Researcher: The target is a STAS domain-containing protein from Enterobacterales, possibly just one domain of it. The site is a largely helical surface bordered by loops, and the binder is a nanobody, numbered sequentially along its chain.

Target: MSDQLRWELKAEQLCLIGELERETLLPLWQQRELVMERVESIDVSALERVDSGGLALLVHLRQIAIRHGRKPRFTGINDKLNSLIALYNLQKIISSSD

Starting nanobody: QVQLQESGGGLVQPGGSLRLSCAASGTSVSFPWMGWYRQAPGKERELVASIFSDGTTNYAESVEGRFTISRDNVKNTLYLQMNSLKPEDTAMYYCRDIVRGSWGQGTQVTVSS

Modeller: Every structure and binding verdict here is computed, not measured. Each mutant is built on the best design so far, the incumbent, and compared with it.

Researcher: What does p.Trp33Phe/p.Thr56Ile do?

Modeller: It ranks far lower, with no reliable pose. In the incumbent, CDR1 Trp33 lies against target Ser52, Leu55, Ala56, Tyr88 and Leu90, while CDR2 Thr56 meets target Ile93. A smaller ring may underfill that mostly nonpolar patch, though either substitution could be responsible.

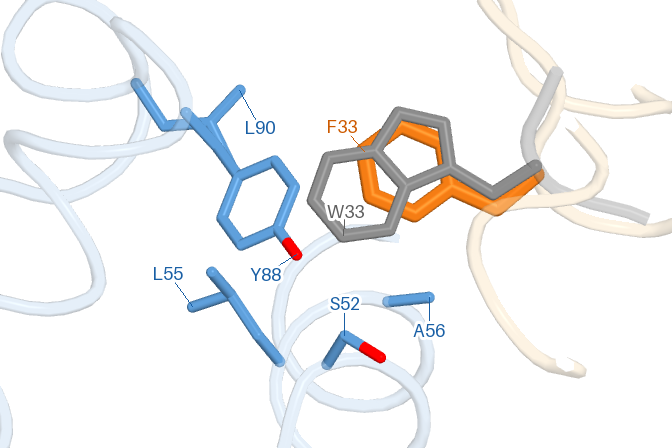
Binder p.Trp33Phe by target Leu55, Tyr88 and Leu90, with the old side chain gray, the new orange and target residues blue. Here and below, any dashes link polar atoms that lie close in one sampled model; only those that persist from model to model count as bonds in the text.

Researcher: And p.Ser30Pro/p.Phe52Tyr/p.Tyr59His?

Modeller: Predicted affinity is much lower, and the placement is uncertain. CDR2 Phe52 rests on target Ala56, Val59 and Leu90, where an added hydroxyl might lack a partner. Binder Ser30 and Tyr59 only graze target Trp29 and Asn89, respectively.

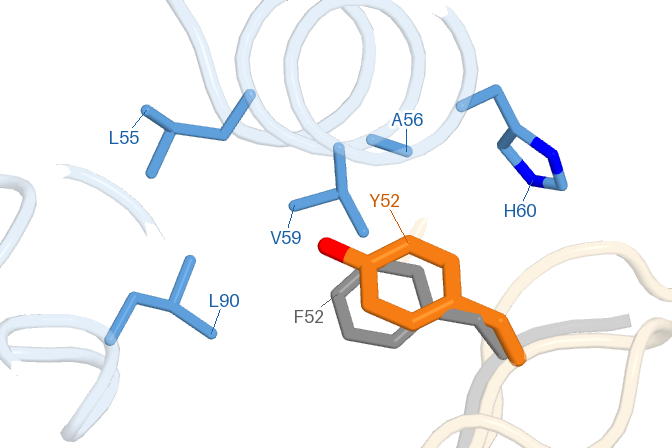
Binder p.Phe52Tyr, overlaid on the earlier pose, by target Ala56, Val59 and Leu90.

Researcher: How about p.Phe52Arg/p.Val99Trp?

Modeller: That comes out far behind in the prediction, without a dependable pose. Arginine would bring charge to binder Phe52's greasy patch. CDR3 Val99 hydrogen-bonds through its backbone to target Arg22 and sits against target Gly53, where tryptophan may not fit.

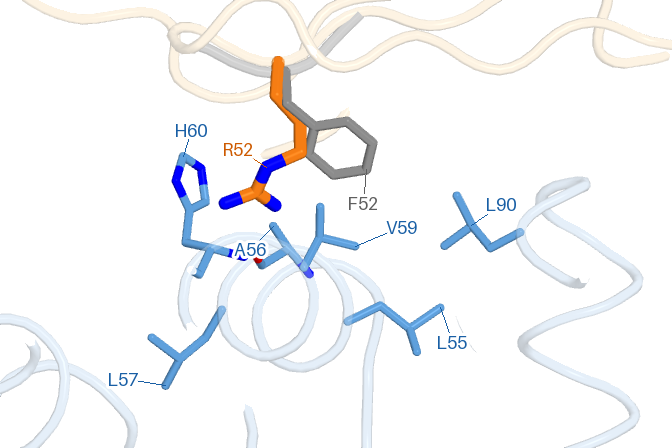
Binder p.Phe52Arg, overlaid on the earlier pose, by target Ala56, Val59 and Leu90.

Researcher: What about p.Ser30Asp/p.Arg100Thr/p.Gly101Asp?

Modeller: It ranks higher and becomes the incumbent. CDR1 Asp30 brushes target Trp29 as serine did, while CDR3 positions 100 and 101 lose their faint contact with target Arg22. The binder becomes more negative, but the contacts don't explain the gain.

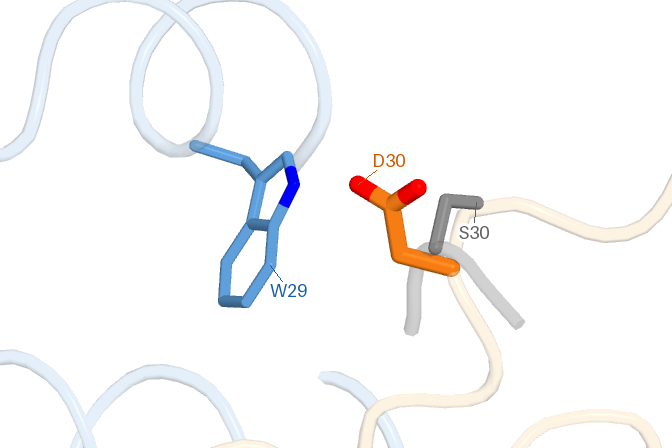
Binder p.Ser30Asp beside target Trp29.

Researcher: Next, p.Thr56Ser/p.Ile98Asp?

Modeller: The pair is predicted to be very harmful, leaving no trustworthy pose. CDR3 Ile98 leans on target Tyr88 and makes a backbone hydrogen bond to target Ser52. Aspartate probably suits that aromatic neighbour poorly. Binder Thr56 only skims target Gln63 and Ile93.

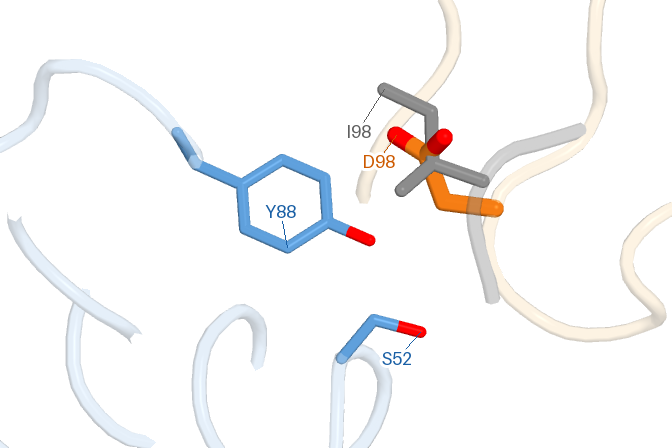
Binder p.Ile98Asp, overlaid on the earlier pose, by target Ser52 and Tyr88.

Researcher: How does p.Trp33Leu/p.Ser53Thr fare?

Modeller: It ranks much lower and has no clear placement. Leucine keeps binder position 33 hydrophobic but lacks tryptophan's broad face, suggesting that shape matters too. Threonine also adds a methyl to CDR2 Ser53, which lightly touches target His60.

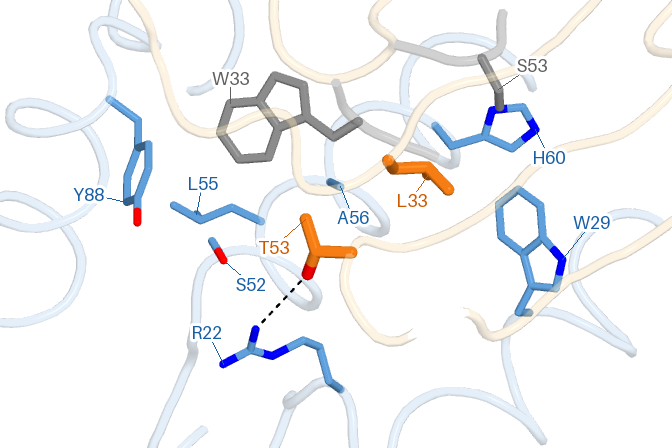
Binder p.Trp33Leu/p.Ser53Thr with target Leu55, Ala56, His60 and Tyr88.

Researcher: And p.Val29Ala/p.Asn58Lys?

Modeller: Predicted affinity falls steeply, with no convincing pose. CDR1 Val29 has no lasting target contact, but CDR2 Asn58 hydrogen-bonds to the backbone of target Tyr88 and Asn89. A long, charged lysine is unlikely to reproduce the short amide's geometry.

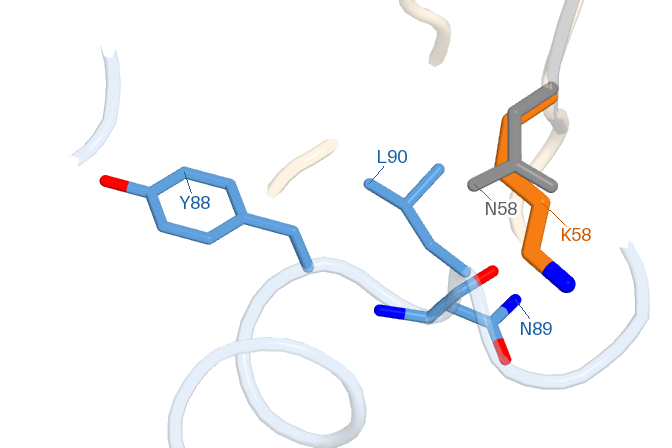
Binder p.Asn58Lys, overlaid on the earlier pose, by target Tyr88 and Asn89.

Researcher: What happens with p.Arg96Lys/p.Ile98Trp?

Modeller: It lands far behind in the prediction, its pose unresolved. CDR3 Arg96 just reaches target Tyr88, and lysine keeps its charge. Tryptophan may crowd the space binder Ile98 fills beside target Ser52 and Tyr88.

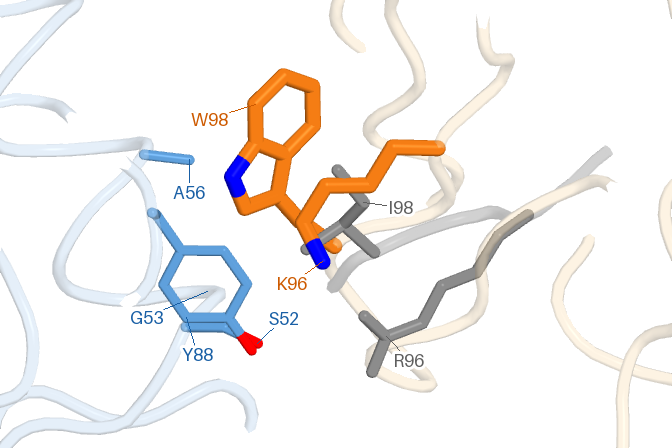
Binder p.Arg96Lys/p.Ile98Trp with target Ser52 and Tyr88.

Researcher: What about p.Asp30Ser/p.Asp101Gly?

Modeller: This ranks lower. Binder position 30 loses its light touch on target Trp29, and position 101 has no steady contact either way. Since binder Thr100 stays, one or both aspartates appear useful, though these slim contacts hardly say why.

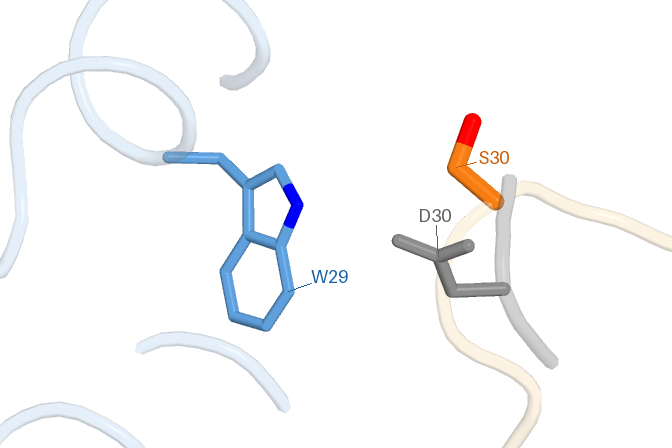
Binder p.Asp30Ser beside target Trp29.

Researcher: And p.Pro32Leu/p.Tyr59Val?

Modeller: It comes out ahead in the prediction, and both substitutions carry forward. CDR1 Pro32 has no stable target contact, whereas leucine nestles against target Trp29 and His60, plausibly covering their rings. CDR2 position 59 gives up its glancing contact with target Asn89. Neither substitution can be credited alone.

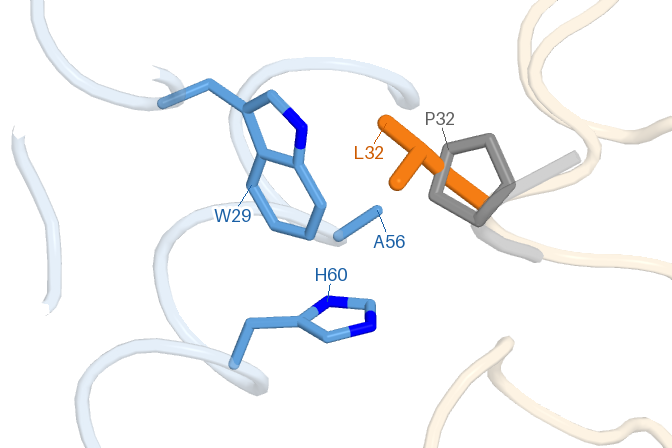
Binder p.Pro32Leu by target Trp29 and His60.

Researcher: How about p.Trp33Tyr/p.Phe52Met?

Modeller: The mutant ranks far lower, with no credible pose. Binder Trp33 and Phe52 both touch target Ala56 and Leu90, and Phe52 now reaches target His60 too. A smaller, more polar ring and a flexible chain may cover that surface less well.

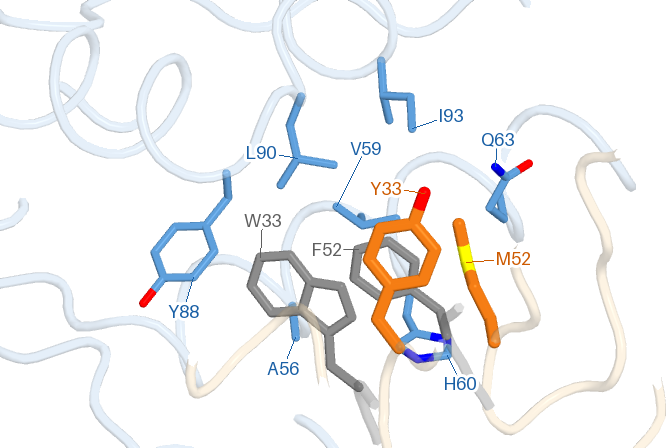
Binder p.Trp33Tyr/p.Phe52Met with target Ala56, Val59, Tyr88 and Leu90.

Researcher: What of p.Leu32Phe/p.Trp33Phe/p.Thr56Ile?

Modeller: Predicted affinity is far lower. Binder Phe33 keeps target Ala56 and Tyr88 but loses Ser52, Leu55 and Leu90, consistent with underfilling. Binder Phe32 trades target Trp29 and His60 for Leu25. Binder Ile56 touches target Gln63 but cannot make the hydrogen bond threonine has there in this incumbent. Binder Asn58's bond to the target Tyr88 backbone also disappears.

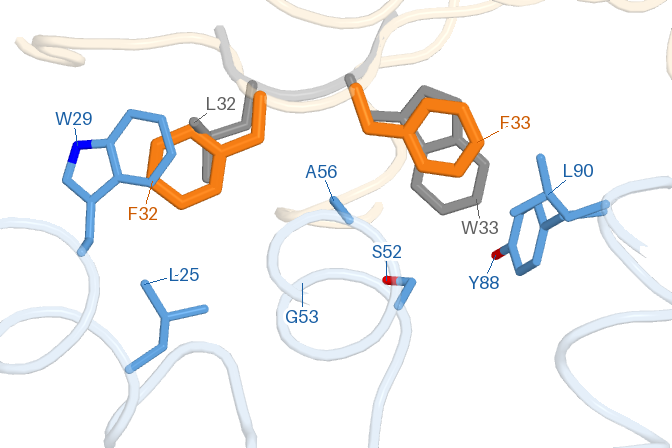
Binder p.Leu32Phe/p.Trp33Phe with target Leu25, Trp29, Ala56 and Tyr88.

Researcher: And p.Trp33Phe/p.Phe52Met/p.Asp54Leu?

Modeller: These are predicted to be strongly harmful together. Binder Phe33 again retains only target Ala56 and Tyr88. Binder Met52 holds target Ala56, Val59 and Leu90 but drops His60. CDR2 Leu54 meets target His60 and Gln63 as aspartate did, while binder Thr56's hydrogen bond to Gln63 goes. Reduced aromatic coverage is a likely contributor.

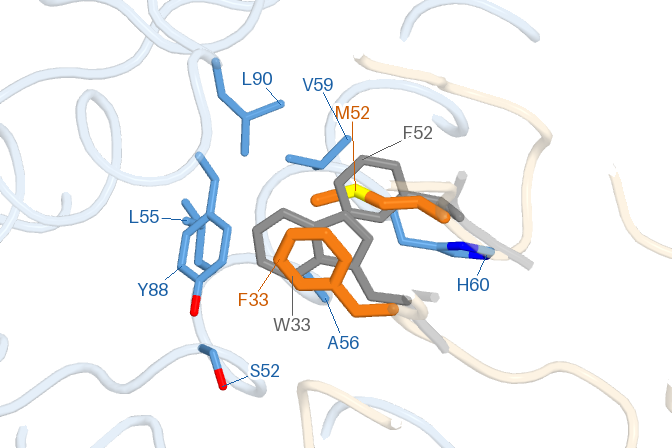
Binder p.Trp33Phe/p.Phe52Met with target Leu55, Ala56, His60 and Leu90.

Researcher: What does p.Leu32Tyr/p.Thr100Arg give?

Modeller: It ranks higher and takes over as incumbent. Binder Tyr32 leaves target Trp29 and only grazes His60, and Arg100 lacks even threonine's faint contact with target Arg22. The gains lie elsewhere: binder Asp30 now presses against and hydrogen-bonds to target Trp29, and binder Phe31 reaches target Leu25. CDR1 may be settling differently, though neither substitution is isolated.

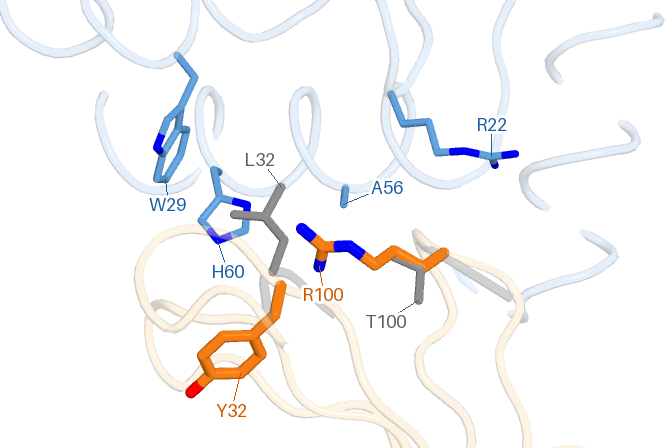
Binder p.Leu32Tyr/p.Thr100Arg with target Arg22, Trp29 and His60.

Researcher: And p.Tyr32Pro/p.Val99Ala?

Modeller: It falls well behind in the prediction, by a large margin. Binder Ala99 keeps the backbone bond to target Arg22 but loses valine's packing against Arg22 and Gly53, presumably being too small. Binder Pro32 still skims target His60, while binder Ser53 loses its backbone hydrogen bond to that histidine.

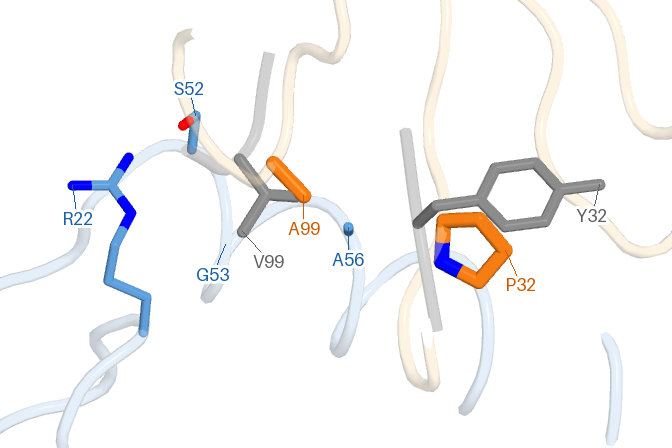
Binder p.Tyr32Pro/p.Val99Ala with target Arg22 and Gly53.

Researcher: How about p.Asn58Arg/p.Val99Leu?

Modeller: This ranks much lower and yields no firm pose. Like lysine, arginine may be too long for binder Asn58's bonds to the backbone of target Tyr88 and Asn89. Leucine may overfill binder Val99's place against target Arg22 and Gly53.

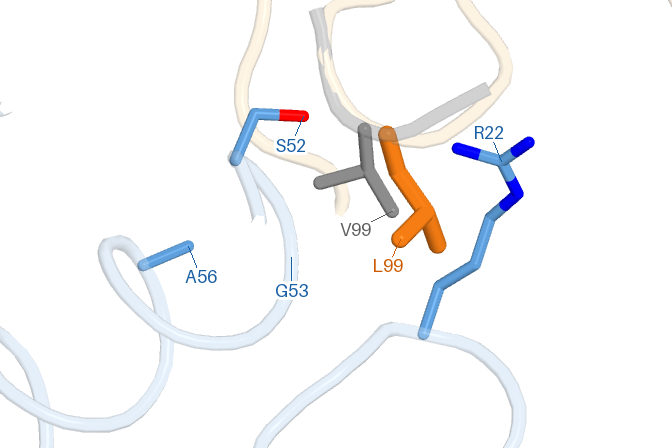
Binder p.Val99Leu, overlaid on the earlier pose, by target Arg22 and Gly53.

Researcher: And p.Phe31Gly/p.Tyr32Asn/p.Phe52Tyr?

Modeller: Predicted affinity drops sharply, and no pose is reliable. Glycine removes the CDR1 ring that spans target Leu25, Trp29, Ala56, Leu57 and His60, probably leaving a hollow. Binder position 32, marginally touching target His60, also loses its ring, and position 52 again brings a hydroxyl to a largely nonpolar patch.

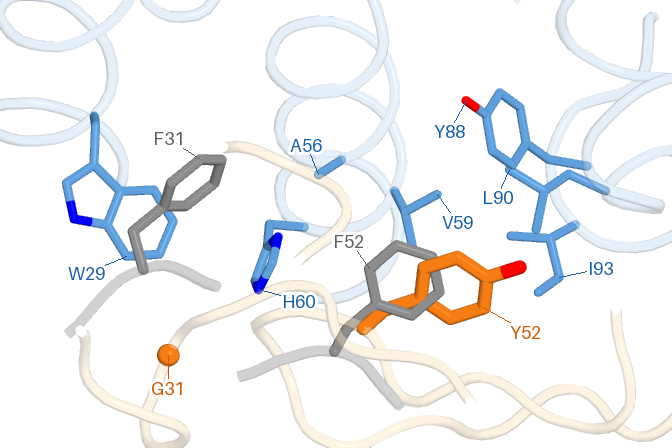
Binder p.Phe31Gly/p.Phe52Tyr, overlaid on the earlier pose, by target Trp29, Ala56, Val59 and His60.

Researcher: Which design is best overall?

Modeller: The incumbent, which differs from the start by p.Ser30Asp/p.Pro32Tyr/p.Tyr59Val/p.Gly101Asp. It ranks far above the starting nanobody, and its predicted interface is confident.

Final nanobody: QVQLQESGGGLVQPGGSLRLSCAASGTSVDFYWMGWYRQAPGKERELVASIFSDGTTNVAESVEGRFTISRDNVKNTLYLQMNSLKPEDTAMYYCRDIVRDSWGQGTQVTVSS

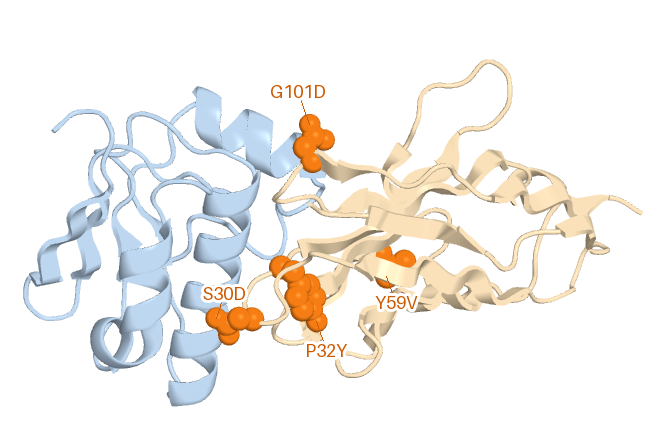
The final complex, with the target pale blue, the binder pale orange and side chains differing from the start as orange spheres.

Researcher: What does this target want from a binder?

Modeller: The predictions favor an aromatic core around target Ala56: binder Phe31 toward target Leu25 and Trp29, Trp33 toward Leu55 and Tyr88, and Phe52 toward Val59 and Leu90. They favor compact, branched hydrophobics at binder Ile98 and Val99, whose backbones bond to target Ser52 and Arg22. Short polar side chains line the rim, with binder Asp30 bonding to target Trp29, Ser53 to target His60, and Asn58 to the backbone of target Tyr88 and Asn89. Binder Asp54 rests against target His60 and Gln63.

Predicted gains come from changes at the periphery, at binder positions 30, 32, 59, 100 and 101. The predictions argue against shrinking the core rings, adding charge or polarity among them, resizing Ile98 or Val99, or putting a long basic residue at binder position 58. Because substitutions always come in groups, each position's preference remains an inference.